Edits to an antibody Fv against a Rhizobium DUF982 domain-containing protein

Target, a DUF982 domain-containing protein from an unclassified Rhizobium: MTDILWTKPVKVATGRGYRVVAGPSQALDCLENWQGGKGRFYSHARDICRSALAAPEKAGKAREAFVAAHLDAAIPFA

Starting Fv, numbered sequentially along each chain: VH: QVQLQQSRAELARPGASVKMSCKASGYTFTDYSYQWVKQRPGQALEWIGYILAFNGDTKNNQKFKDKATLTADKSSSTAYMQLSSLTSDDSAVYYCARGINRYDYWGQGTTLTVSS VL: DIVLTQSPAILSVTPGDSVSLSCRASQSVITNLHWYQQRSHESPRLLITYATILQSGIPSRFSGNGSGTDFTLNINSVETEDFGMYFCQQSISLPRTFGGGTKLEIK

Co-folded model of the target and the binder:
Amino acid sequence: MTDILWTKPVKVATGRGYRVVAGPSQALDCLENWQGGKGRFYSHARDICRSALAAPEKAGKAREAFVAAHLDAAIPFA
Amino acid sequence: QVQLQQSRAELARPGASVKMSCKASGYTFTDYSYQWVKQRPGQALEWIGYILAFNGDTKNNQKFKDKATLTADKSSSTAYMQLSSLTSDDSAVYYCARGINRYDYWGQGTTLTVSS
Amino acid sequence: DIVLTQSPAILSVTPGDSVSLSCRASQSVITNLHWYQQRSHESPRLLITYATILQSGIPSRFSGNGSGTDFTLNINSVETEDFGMYFCQQSISLPRTFGGGTKLEIK
Repeated sequence: MTDILWTKPVKVATGRGYRVVAGPSQALDCLENWQGGKGRFYSHARDICRSALAAPEKAGKAREAFVAAHLDAAIPFA
Repeated sequence: QVQLQQSRAELARPGASVKMSCKASGYTFTDYSYQWVKQRPGQALEWIGYILAFNGDTKNNQKFKDKATLTADKSSSTAYMQLSSLTSDDSAVYYCARGINRYDYWGQGTTLTVSS
Repeated sequence: DIVLTQSPAILSVTPGDSVSLSCRASQSVITNLHWYQQRSHESPRLLITYATILQSGIPSRFSGNGSGTDFTLNINSVETEDFGMYFCQQSISLPRTFGGGTKLEIK
């Protein structure tokens, strides 16, 4: 069974390159190794990505929260 | 420093059960998922499953669905795996590792020997 | 299940040689492919994550490339501490799966 995936992945900056983040589990991996500030956007993204691992209907909200955490931390994404 | 300390080697008879532990230290236990992996001598690693320490949710390899039960105890920062109905095929080294997708720290392994 | 096939099974080299280890997935894993080293009687050690990202604390002589189904681990100028088993792992699908490994041994 493929992990829950977003229909549109997020590419996040990693030094000189980009990493493809294709769903909530990969997003949690980013958040486990988060290098930005760990404020409320970070905490919300982590919480909803955890919830989305068992709840496909939350996948969209997890993506939005993950993007918002990057915007808050000024970490480039595409 | 991040450390995962696993319980000592086990010797068991066929049909018995064993419960192994994986104690985390040096970081917040509930921030991570914990993987369990089986390695028989000279063989590829087999993924058993993972547990989210935050809420106890698990994902299990279908092959181990009735063999392995994963639990976590937040108060002791310890993940557990219980293996039931043991056979000689269960003789292996069992590893715990942290992380949801990439496993950046591993325990030292627990050797299980099942002998008649 | 996604099968990861590693080649060669055994790679015999002299320290200072540069080598490439292959991992092929039975279906696309995008870039959700990770590389580990396991020396004799030790736990696995993460080297490369997400196909190309060098794990903190790993020497720069290690590098990874690939996407989709074909992946390579490169070791430039093998050192004596590099001998051991190398295996890949995918994280796009359940169950998670590991390759059978490549043994890097001294010639």

All structures and binding outcomes were computed predictions, not measurements.

Round 1. Variant heavy Y32V + heavy F54Y + light Y50S was predicted to enhance affinity and became the template. Heavy V32 still rested against target E32, and heavy Y54 against target R50. In CDR-L2, the small serine kept a hydrogen bond to target R19 but gave up the tyrosine's contacts with target D29. These contacts did not explain the gain, and no edit could be credited individually.

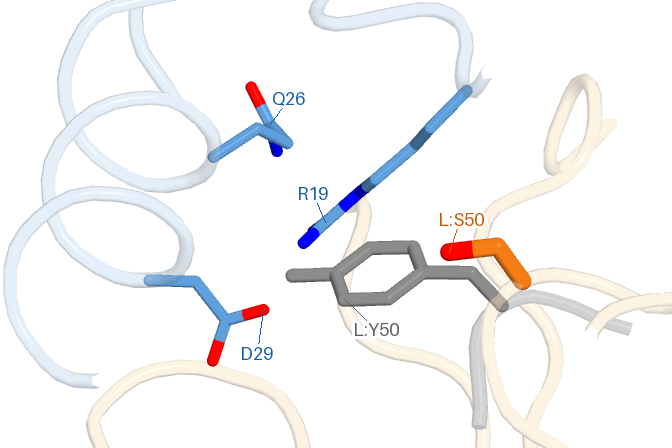
Light Y50S near target R19, Q26 and D29, with the old side chain gray, the new one orange and target residues blue. Each close-up shows one of several predicted models, with close polar atoms joined by dashes; some don't hold up in repeat predictions, and the text doesn't count them.

Round 2. Edited by heavy Y54D + G99H + I100Y, the template was expected to bind much less strongly, and it stayed unchanged. No reliable complex could be modelled. Previously, heavy Y54 had lain against target R50, heavy G99 had grazed target E32, and heavy I100 had fitted against target L28, D29 and E32. Adjacent rings in CDR-H3 may have crowded this helix, although losing the tyrosine could also have mattered.

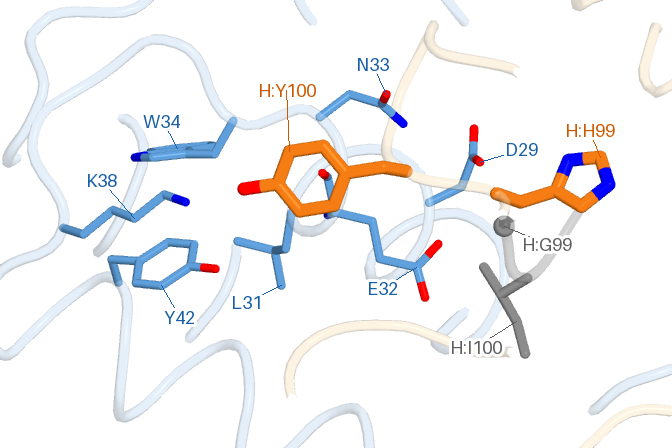
Heavy I100Y and G99H, laid onto the template's pose, near target D29, E32 and N33.

Round 3. Following light L94T, the modelled complex showed improved binding, and the edit was carried forward. This CDR-L3 position kept its backbone-to-backbone hydrogen bond with target M1, while the threonine hydroxyl added a bond to the M1 backbone. A small polar side chain apparently suited the exposed end of the target chain better than leucine.

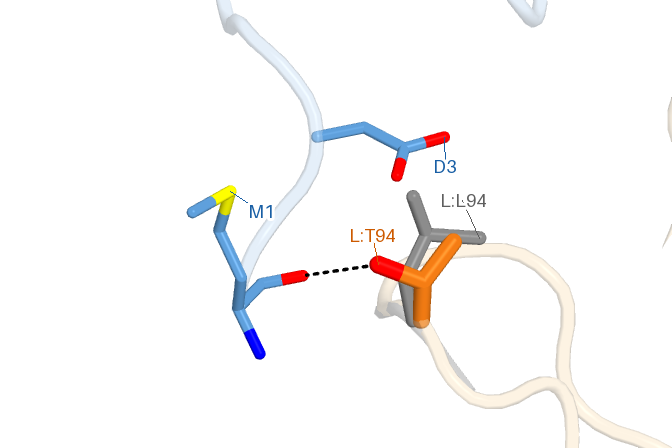
Light L94T beside target M1 and D3.

Round 4. Predicted affinity after heavy N101K + light S50V + light I92G stood far below that of the template, which was retained. The variant had no dependable placement on the target. In the template, heavy N101 had hydrogen-bonded to the target S25 backbone, light S50 had bonded to target R19, and light I92 had covered target L5. Lysine is longer than asparagine, valine lacks a hydroxyl and glycine offers no side chain, so any of them could have contributed.

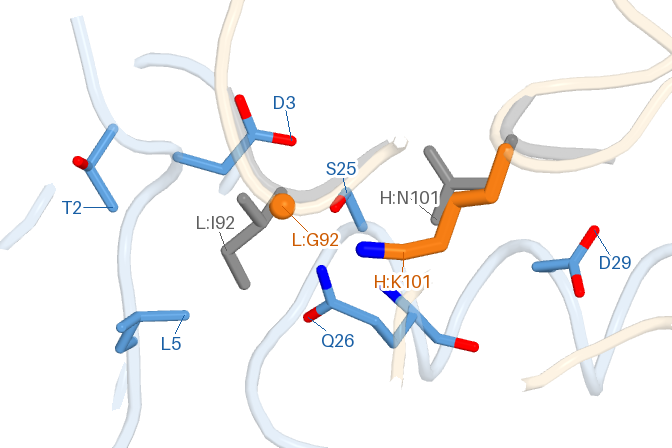
Heavy N101K and light I92G, laid onto the template's pose, near target D3, L5, S25 and D29.

Round 5. Introducing heavy I100L raised predicted binding and gave a new template. Leucine kept the contacts with target L28 and D29 and the backbone hydrogen bond to target E32, while its side chain met target S25 in place of E32. The backbones of heavy N101 and R102 gained bonds to target D29, and light T49 gained one to target R19, although heavy R102 lost its bond to target N33 and light N32 left target Q26. Branching farther from the backbone probably let CDR-H3 settle better against the helix.

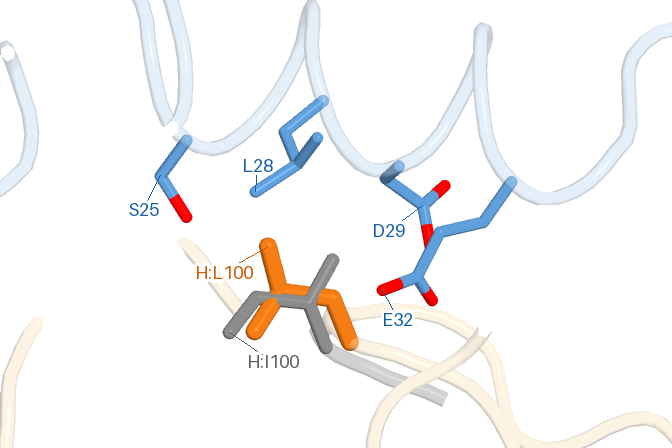
Heavy I100L among target S25, L28, D29 and E32.

Round 6. Heavy D104V greatly weakened predicted affinity and was not kept. The aspartate had only brushed target N33, yet with valine the binder shifted position and this residue made no consistent contact. So slight a contact hardly explained the loss; an aspartate at the base of CDR-H3 may instead have supported the loop's shape.

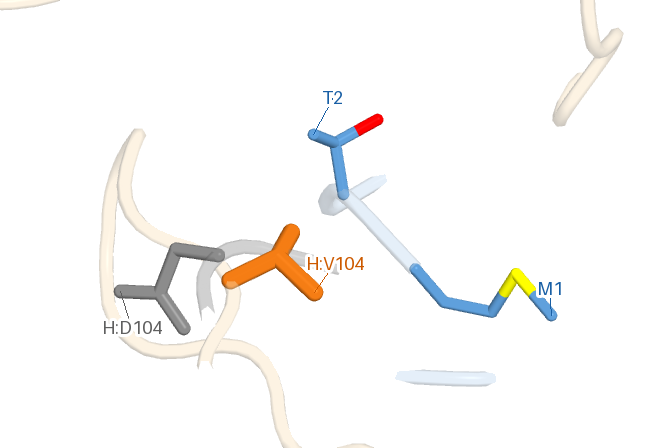
Heavy D104V, with the old binder laid onto the new pose and target M1 and T2 drawn.

Round 7. Variant light I92V was predicted to lower affinity and was set aside. Valine preserved the backbone hydrogen bond with target D3 but no longer reached target L5. Light S91 also lost its backbone bond to target Q26, while light N32 regained contact there. Isoleucine's extra carbon seemed necessary for the hydrophobic contact with L5.

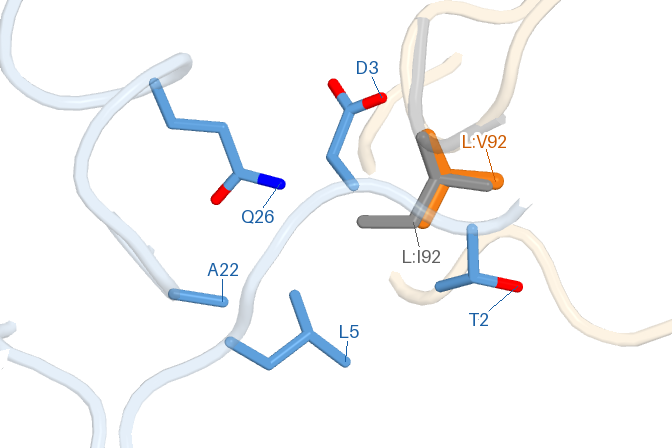
Light I92V near target D3, L5 and Q26.

Round 8. With light I30L, the binder was expected to hold the target less strongly, so isoleucine stayed. This CDR-L1 residue exchanged faint contacts with target L5 and A22 for packing against V20 on a target strand, and light T94 gained a hydrogen bond to target D3. These apparent gains left the decline unexplained.

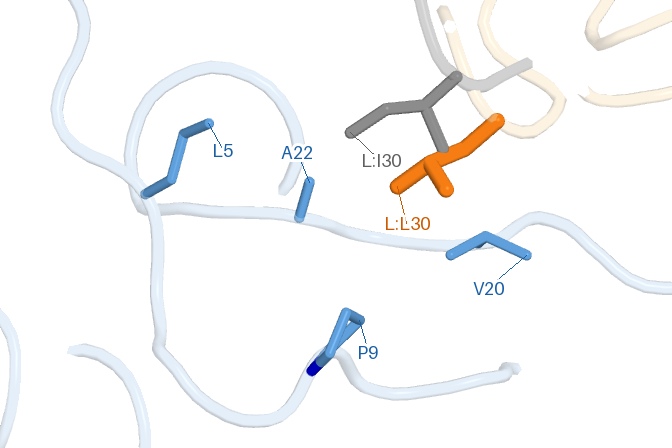
Light I30L near target L5, V20 and A22.

Round 9. Following heavy D31Y + heavy L100I + light T94I, predicted binding was severely impaired, and the template was retained. No trustworthy complex emerged. The edits removed the charge that paired heavy D31 with target R46, reversed round 5, and took away the hydroxyl introduced in round 3. Earlier templates had accommodated heavy I100 and a hydrophobic light residue 94, which cast suspicion on D31Y without isolating it.

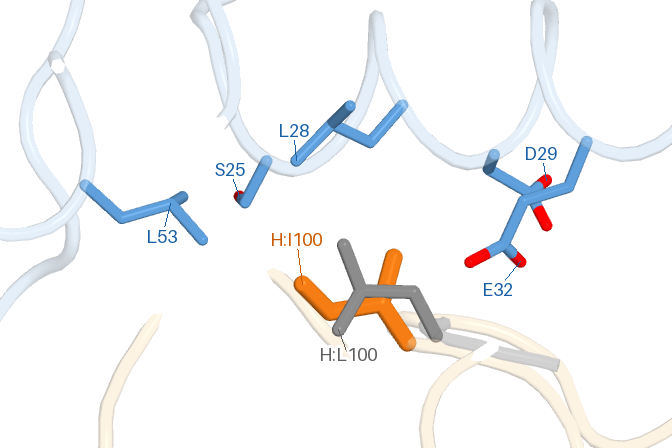
Heavy L100I with target S25, L28, D29, E32 and L53.

Round 10. Computed affinity after heavy S33D fell far below the template's, and the edit was rejected. In CDR-H1, serine had hydrogen-bonded to target E32 through both backbone and side chain. Aspartate lost these bonds and set a negative charge beside the glutamate, making repulsion the likely cause. CDR-H3 contacts also rearranged, with heavy L100 leaving target S25 and D29 for L53.

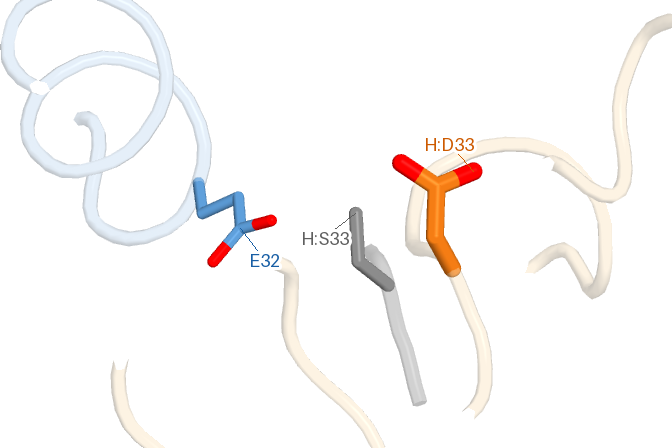
Heavy S33D beside target E32.

Round 11. Introducing heavy D31G sharply lowered predicted binding, so aspartate was kept. The salt bridge to target R46 disappeared, and glycine only skimmed target E32 and R50. Hydrogen bonds from the heavy S33 side chain and heavy L100 backbone to target E32 were also lost. The salt bridge thus appeared to steady neighbouring contacts, consistent with round 9, although glycine's flexibility may have contributed.

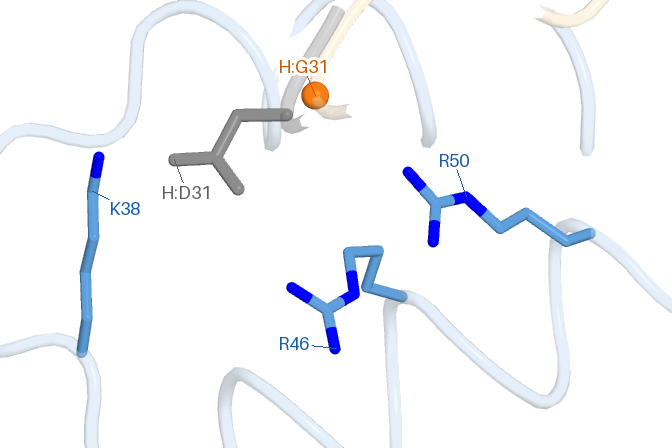
Heavy D31G near target K38, R46 and R50.

Round 12. Heavy N101S markedly weakened predicted affinity and was discarded. Asparagine had bonded to both the backbone and side chain of target S25 while also contacting target D29. Serine bonded only to D29, and heavy L100 lost its backbone bond to target E32. The shorter side chain apparently could not span these turns of the helix.

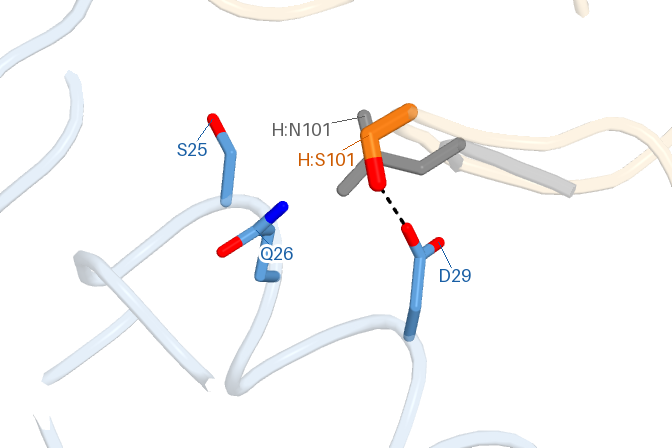
Heavy N101S near target S25, Q26 and D29.

Round 13. Variant light S93N was predicted to reduce affinity, leaving the template in place. Serine's hydrogen bond to the target M1 backbone gave way to packing against target T2, and heavy N101 lost its bond to the target S25 backbone. The larger amide seemed less able to meet the target's N-terminal backbone.

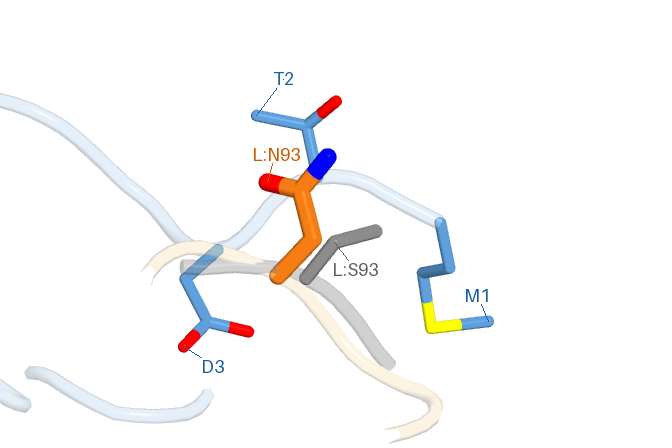
Light S93N beside target M1, T2 and D3.

Round 14. Edited by heavy Y54G + heavy G99I + light I53L, the binder was expected to bind far less strongly, and none of the edits was adopted. Its position could not be modelled reliably. The edits removed the ring lying against target R50, added bulk near target E32, and reshaped the side chain touching target T14 and R19. As in round 2, heavy Y54 and G99 changed together, so their effects could not be separated.

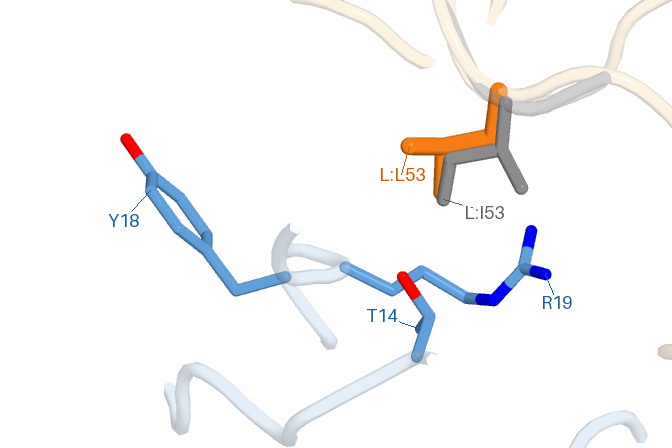
Light I53L, laid onto the template's pose, near target T14, Y18 and R19.

Round 15. Following light S93Q, the modelled complex showed impaired binding, and serine was retained. Glutamine lay against target M1 and T2 and hydrogen-bonded to T2. As with asparagine, however, both this position's bond to the target M1 backbone and that of heavy N101 to the target S25 backbone were lost. The new contacts apparently did not compensate.

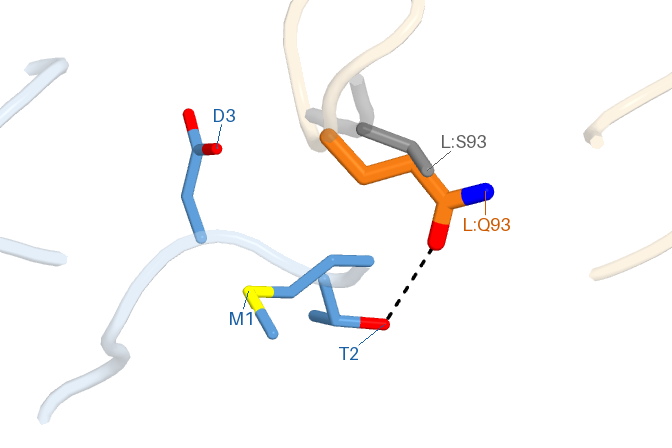
Light S93Q beside target M1, T2 and D3.

The best design was the template from round 5, carrying heavy Y32V + F54Y + I100L and light Y50S + L94T. It was predicted to bind far better than the starting Fv, with a confidently modelled interface.

Final sequence: VH: QVQLQQSRAELARPGASVKMSCKASGYTFTDVSYQWVKQRPGQALEWIGYILAYNGDTKNNQKFKDKATLTADKSSSTAYMQLSSLTSDDSAVYYCARGLNRYDYWGQGTTLTVSS VL: DIVLTQSPAILSVTPGDSVSLSCRASQSVITNLHWYQQRSHESPRLLITSATILQSGIPSRFSGNGSGTDFTLNINSVETEDFGMYFCQQSISTPRTFGGGTKLEIK

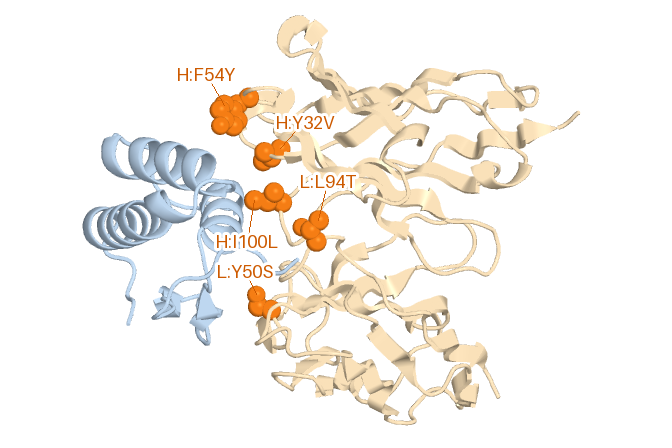
The final complex, with the target pale blue, the binder pale orange and side chains that differ from the start as orange spheres.

Along the target helix from S25 to N33, the predictions favored leucine over isoleucine at heavy 100, an asparagine at heavy 101 that reached target S25, and a neutral hydrogen-bond donor, serine, at heavy 33 facing target E32. Heavy D31 supplied the negative charge for target R46. At the target's N-terminus, they favored small hydroxyl side chains, light S93 and T94, near M1, and light I92 long enough to reach L5. Salt bridges from heavy R102 to target D29 and light R96 to target D3 persisted but were never tested by edits. Heavy V32 against target E32, heavy Y54 against target R50 and light S50 bonded to target R19 were supported only as a group.

The predictions disfavored negative charge beside target E32, loss of the acid at heavy 31, shorter side chains at heavy 101 or light 92, and amides at light 93. Bulk at heavy 99 was suspect but never tested alone. Heavy D104 and light I30 were best left unchanged, despite scarcely meeting the target.